# Minibinder design review: elongation factor P

The target was elongation factor P.

Target sequence: MPELRPGMAIKYEGDIYLIIDFQHIHMGRGGATTRTKMKNLRTGQVKEVSLRDSDVIEEVRIDRRPAHFSYVEGEFYHFLDSETYEDIIFTKEQIEDFLGYLKEAQEVTVLYAENSPITLELPTYVVLEVVETDPGLKGDTASGGSKPAKLETGIVVQVPLFIKIGDKIKVDTRNGKYIERVI

Starting binder sequence: DEEEIFIYYFRKFLRRFKKLIKNYKRKLEEEGEEAYYIYNPRNLFENFLDLFEIFLEEYEEALEEER

Predicted starting complex, target first:
């Protein structure tokens, strides 16, 4: 078993995983066990697995390429590599979790493993325009001083009451939450 | 000034578009008709529009920073 480290990618049971965190434990009979938190790069699913030296694990090199979202054709989402202008295609199903953050021309990073594009990484935040929200009148204090806002990509985010239609806001792509208004 | 910023970003767009066209020609030469399913005139136009939109965004952002 290779030496694990955060940010490393491994091939395990036929899938490619990104190592998030790990802890060496269980030093008894049978040797050390490593409790590993890892993300399936194809599905986005996070799981915890106890790995032993006897487990079949292979380090995989991940190449990262700058790209941006170009256009949609049916169920196909087309991205352009920012340096080579290669066309990179994902199905809606492959990138479903990212769709709420993808406006036209949105910069992304495409992750390649074994010379094939496997998924996307979004910037830490994206800037999106509010297309629908309530006026934010004082009667809304029961909601804790926030209100829902529908953004140009179709997602709904809780925002401060001063946010209005047409405002551009920063949204954290890791948790889907409002960060701040863009002036 | 405004015209200098426009020309800078428009030239940047032109360089990107030339690279896009170069890659289309390369793919068609290397892969023949199979590449045409992706590298065709309709998709080229979609990618042109995408690059032009990026130019407009970059230009508009640069104007706001100048103020």
């Amino acid at each position: 078993m290779p030496e694990l480290r955060p940010g490393m990618a491994i091939k395990y049971e036929g899938d490619i995983y990104l190592i998030i965190d790990f802890q060496h434990i269980h030093m008894g009979r049978g040797g050390a066990t490593t409790r590993t938190k890892m993300k399936n790069l194809r599905t986005g699913q996070v799981k915890e697995v106890s790995l032993r030296d006897s487990d079949v694990i292979e380090e995989v090199r991940i190449d990262r390429r700058p790209a941006h979202f170009s256009y949609v054709e049916g169920e196909f989402y087309h991205f352009l590599d920012s340096e080579t202008y290669e066309d990179i295609i994902f199905t809606k199903e492959q990138i479903e979790d990212f769709l709420g953050y993808l406006k036209e021309a949105q910069e992304v990073t495409v992750l390649y493993a074994e010379n094939s594009p496997i998924t996307l990484e979004l910037p830490t935040y994206v800037v999106l325009e509010v297309v629908e929200t309530d006026p934010g009148l004082k009667g809304d204090t029961a909601s804790g001083g926030s209100k829902p806002a529908k953004l140009e990509t179709g997602i709904v985010v809780q925002v401060p009451l001063f946010i209005k239609i047409g405002d551009k806001i920063k949204v954290d792509t890791r948790n889907g939450k409002y960060i701040e208004r863009v002036i | 000034d405004e015209e200098e910023i426009f020309i800078y970003y428009f030239r940047k767009f032109l360089r990107r578009f030339k690279k896009l066209i170069k890659n289309y020609k390369r793919k068609l030469e290397e892969e023949g008709e199979e590449a045409y399913y992706i590298y065709n005139p309709r998709n080229l136009f979609e990618n042109f529009l995408d690059l032009f939109e990026i130019f407009l965004e970059e230009y508009e952002e640069a104007l706001e920073e100048e103020r």

All structures and binding outcomes described here were computed, not measured.

## Helix 3 and the target's tyrosines

Asn43Asp, in binder helix 3, was predicted to be very harmful compared with the starting design, which remained the reference. Asn43 had hydrogen-bonded to target Tyr71 and rested against it, whereas the mutant could not be placed reliably. The new negative charge may have been repelled by target Glu73 and Asp87.

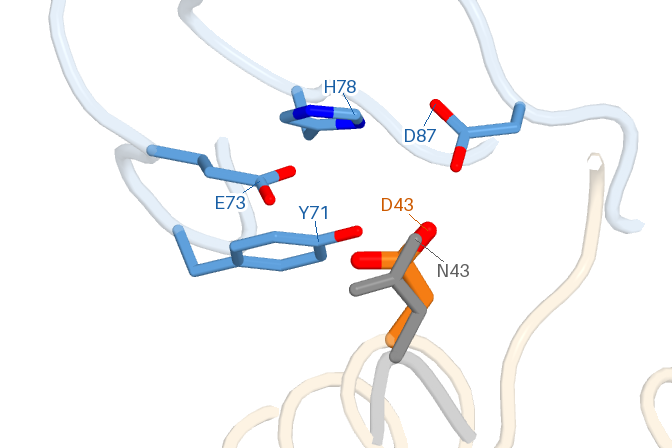
Asn43Asp overlaid on the reference pose, with the old side chain gray, the new one orange, and target Tyr71, Glu73, His78 and Asp87 blue. These views use one predicted model apiece and draw its polar contacts as dashes; some don't hold up in repeat predictions, and the text doesn't count them.

With Leu51His, further along the helix, predicted binding was much weaker. The leucine had lain against target Tyr85, and no dependable pose emerged for the mutant. A polar imidazole probably suited this hydrophobic contact poorly.

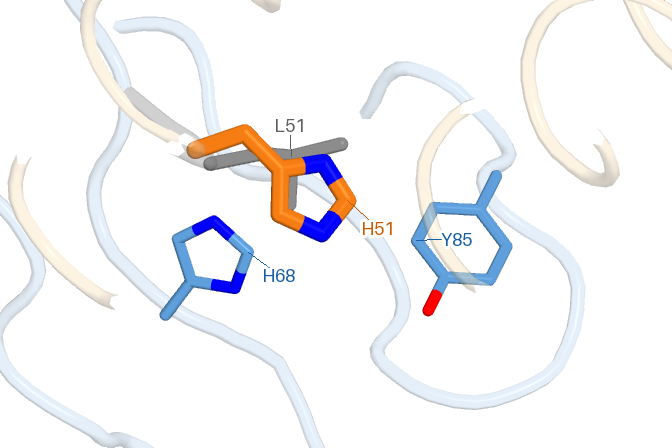
Leu51His overlaid on the reference pose beside target His68 and Tyr85.

Asn43His made the modelled interaction stronger and became the reference. Histidine kept the hydrogen bond and packing with target Tyr71 and added both with Glu73. Its larger polar side chain seemed able to bridge the two.

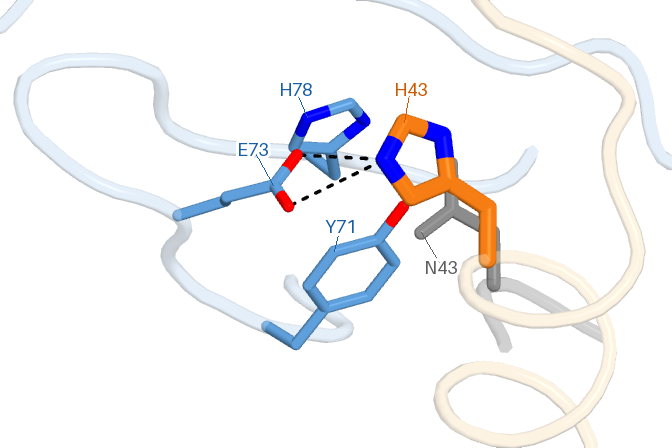
Asn43His with target Tyr71, Glu73 and His78.

## The target strand from Tyr85 to Ile89

Ile38Pro, in helix 2, was expected to hurt badly and was dropped. Isoleucine had covered target Asp87 and Ile89, while proline met His78 and Ile89. Helix 1 gained hydrogen bonds, but binder Leu20 and Lys27 lost their packing against target Tyr85 and Glu86, respectively. Proline may have distorted helix 2 and shifted the binder.

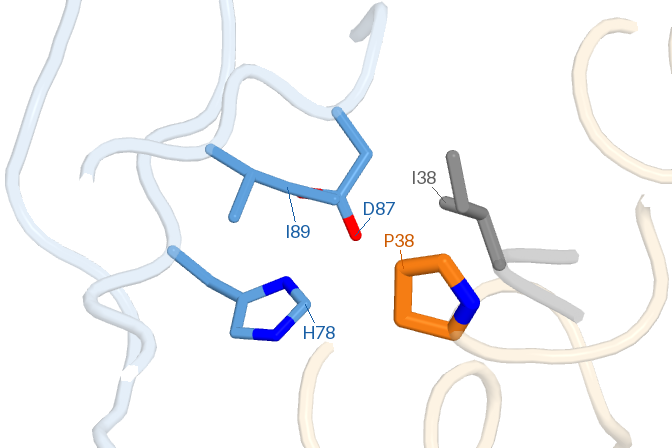
Ile38Pro with target His78, Asp87 and Ile89.

In helix 1, Asn23Phe left predicted binding far weaker. Asn23 had hydrogen-bonded to the backbone of target Tyr85 and nestled against Tyr85 and Glu86. The mutant's placement was uncertain, plausibly because a phenyl ring is bulky and cannot supply that bond.

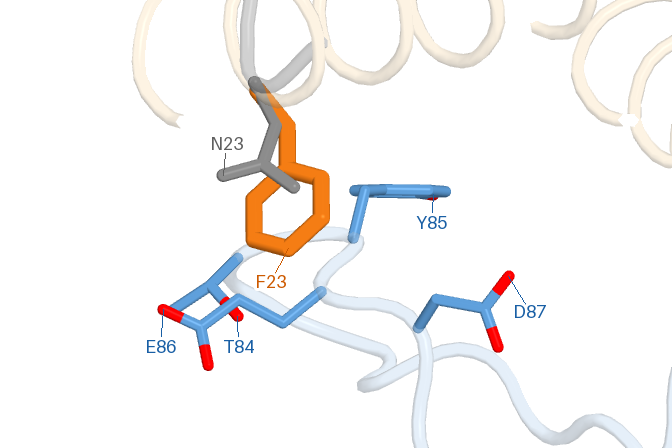
Asn23Phe overlaid on the reference pose near target Thr84, Tyr85, Glu86 and Asp87.

## Helix 3 along target Ser70, Glu73 and Ala105

Asp50Val was predicted to be helpful and was carried forward. Aspartate had hydrogen-bonded to target His68 and Ser70; valine packed against Ser70 and Ala105. A small hydrophobic group may have been cheaper to bury than a carboxylate. Elsewhere, binder Arg42 gained a hydrogen bond to the target Val72 backbone, and binder Glu53 reached Ala105. Binder His43 picked up target Asp87 but lost its Tyr71 packing and Glu73 hydrogen bond.

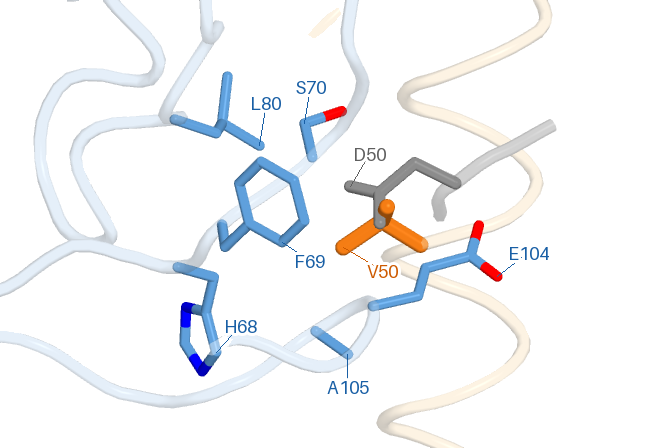
Asp50Val with target His68, Ser70, Leu80 and Ala105.

Arg42His was predicted to be harmless but no help, so the reference stood. Histidine still touched target Tyr71 but gave up the Val72 backbone bond and the Glu73 salt bridge, suggesting that those contributed little overall.

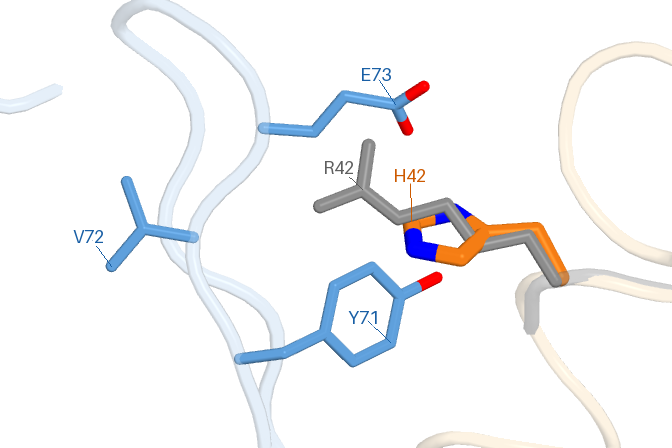
Arg42His with target Tyr71, Val72 and Glu73.

The modelled interaction got stronger with Glu53Val, which joined the reference. Both side chains leaned on target Ala105, so the contacts did not explain the gain. Removing a negative charge near target Glu104 was one possible reason.

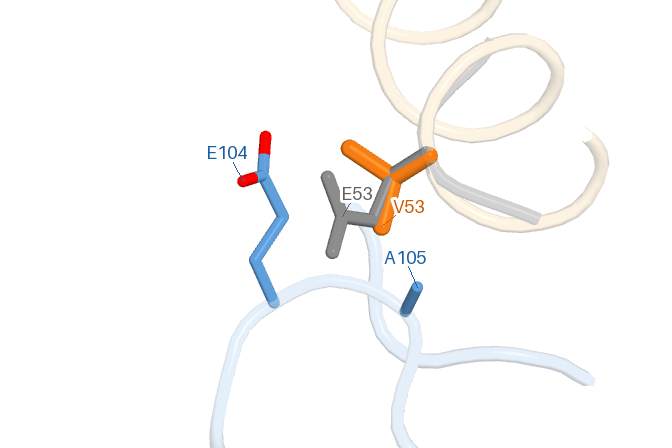
Glu53Val with target Glu104 and Ala105.

For Glu46Pro, predicted binding was much weaker. Contact with target Tyr71 persisted, leaving the backbone as the likelier cause: proline lacks the amide hydrogen that a helix needs and may have disrupted helix 3.

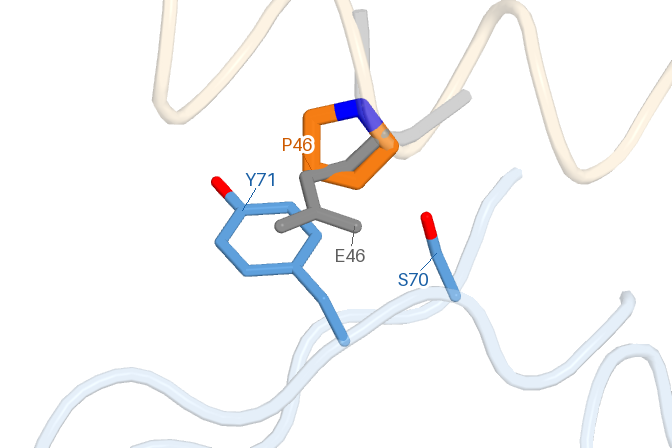
Glu46Pro with target Ser70 and Tyr71.

## Around target Leu80 and Tyr85

Arg16His in helix 1 and Leu51Arg in helix 3 were together expected to hurt. His16 kept the packing against target Tyr85 and added a hydrogen bond, while Arg51 left Tyr85 and only grazed target His68. Other contacts shifted, and binder His43 lost its bond to target Tyr71. Losing leucine would fit the Leu51His result, although neither mutation was tested alone.

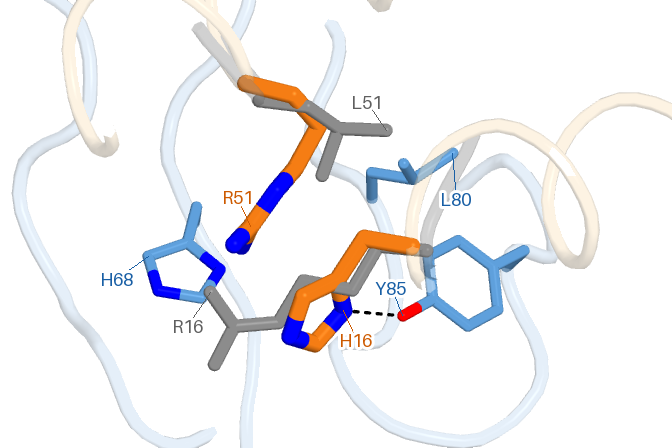
Arg16His and Leu51Arg with target His68, Leu80 and Tyr85.

Asn47Leu, in helix 3, made the modelled interaction far weaker. Leucine still met target Leu80 but could not hydrogen-bond to Ser70. Binder Leu20, Tyr39 and Arg42 also lost interactions, so the asparagine may have helped seat the wider interface.

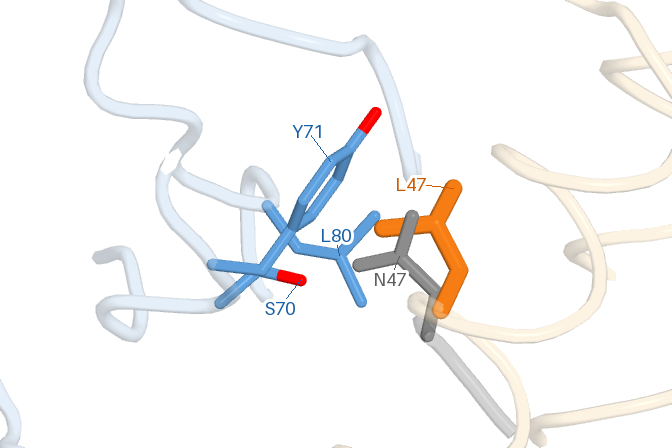
Asn47Leu with target Ser70, Tyr71 and Leu80.

A mutant combining Asn23Asp with Tyr39Phe, in the loop after helix 2, was predicted to be very harmful. Both positions lost hydrogen bonds to the target backbone, at Tyr85 and Asp87 respectively. Asp23 scarcely reached the target, while Phe39 stayed against Asp87. Each mutation removed a side-chain donor, and either could have been responsible.

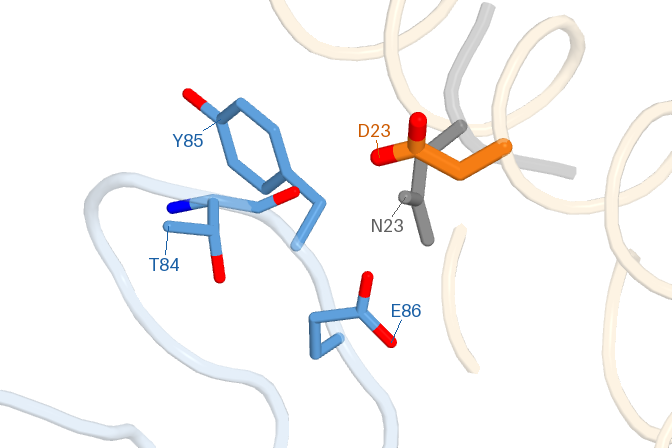
Asn23Asp with target Thr84, Tyr85 and Glu86.

## Target Glu73, Glu86, Asp87 and their neighbours

Predicted binding was essentially unchanged by Arg42Lys, which was not kept. Lysine lay against target Glu73 without arginine's salt bridge. As with histidine, that bridge appeared dispensable.

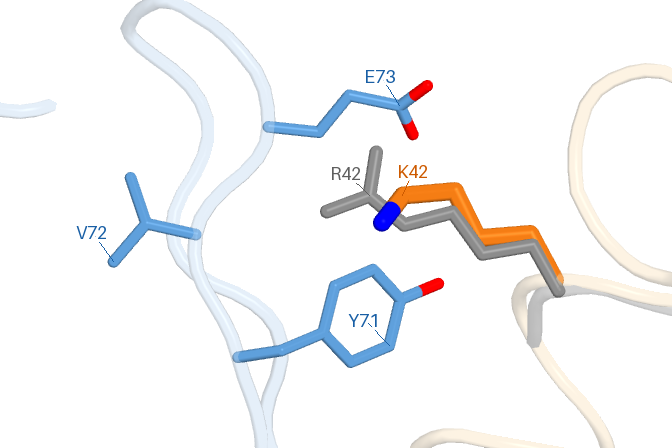
Arg42Lys with target Tyr71, Val72 and Glu73.

Pairing Ile38Leu with Leu49Ile weakened the modelled interaction. Leu38 only brushed target Asp87 and Ile89, where isoleucine had packed, and position 49 in helix 3 remained at the fringe of target Glu104. The altered branching at 38 seemed the likelier cause, but it was not isolated.

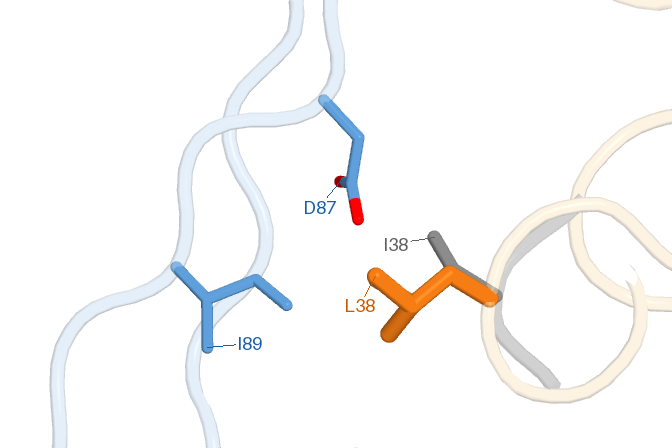
Ile38Leu with target Asp87 and Ile89.

Leu20Ile and Lys27Gln, both in helix 1, were jointly predicted to be harmful. Ile20 held on to target Leu80 but lost Tyr85, and neutral Gln27 gave up the salt bridge to target Glu86. New hydrogen bonds from binder Arg16 and Asn23 came with further packing losses. Shape, charge or both could have mattered.

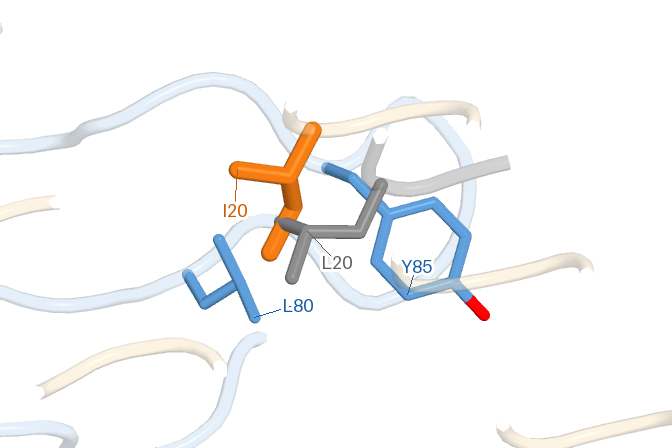
Leu20Ile with target Leu80 and Tyr85.

With Ile21Leu and His43Asn together, predicted binding was stronger, and both were kept. The restored Asn43 hydrogen-bonded to target Tyr71 and Asp87, whereas histidine had bonded to Tyr71 and merely rested on Asp87. Position 21 in helix 1 had no consistent target contact either way, and binder Leu20 lost touch with target Leu80. Since histidine had been favored earlier, the gain might have reflected the intervening valines changing the preference at 43, an indirect effect of Leu21, or both.

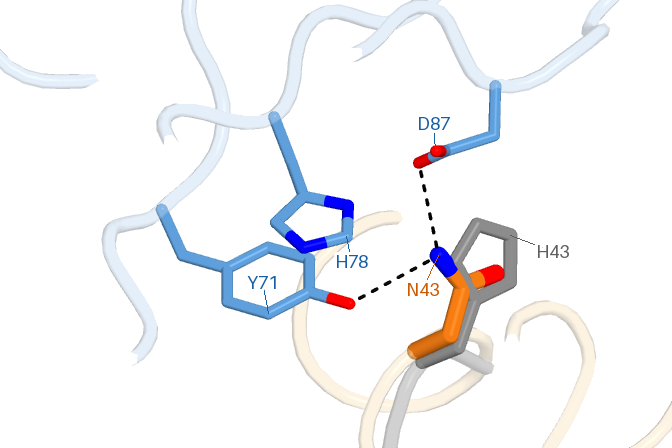
His43Asn with target Tyr71, His78 and Asp87.

## The whole interface

That mutant was the best design overall, with a confidently modelled interface and far stronger predicted binding than the start. Its net mutations were Ile21Leu, Asp50Val and Glu53Val.

Final binder sequence: DEEEIFIYYFRKFLRRFKKLLKNYKRKLEEEGEEAYYIYNPRNLFENFLVLFVIFLEEYEEALEEER

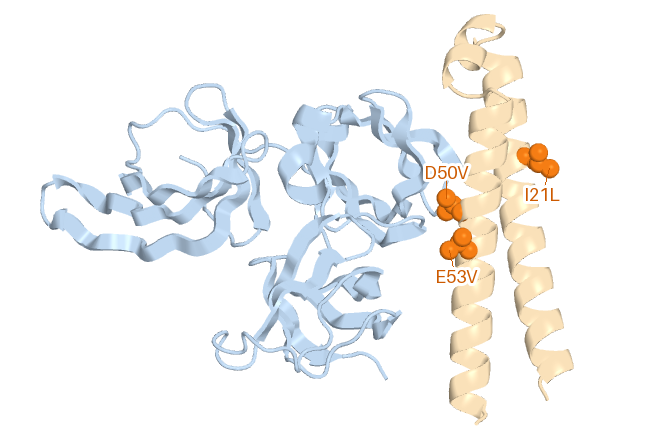
The final complex, with the target pale blue, the binder pale orange, and the Ile21Leu, Asp50Val and Glu53Val side chains as orange spheres.

The predictions favored neutral hydrogen-bonding side chains along the target's strands: binder Asn23 and probably Tyr39 for the backbone of Tyr85 and Asp87, Asn47 for Ser70, and asparagine or histidine at 43 for Tyr71. Near target Ala105, they preferred valine to an acid at binder positions 50 and 53.

They also supported hydrophobic Leu51 beside target Leu80 and Tyr85, and Ile38 over target Ile89. Evidence for keeping binder Leu20 and the positive Lys27 came only from a double mutant, while position 42 tolerated histidine and lysine. They disfavored proline at helical positions 38 and 46, aspartate at 43, polar or charged residues at 51, and hydrophobic replacements for Asn23 or Asn47.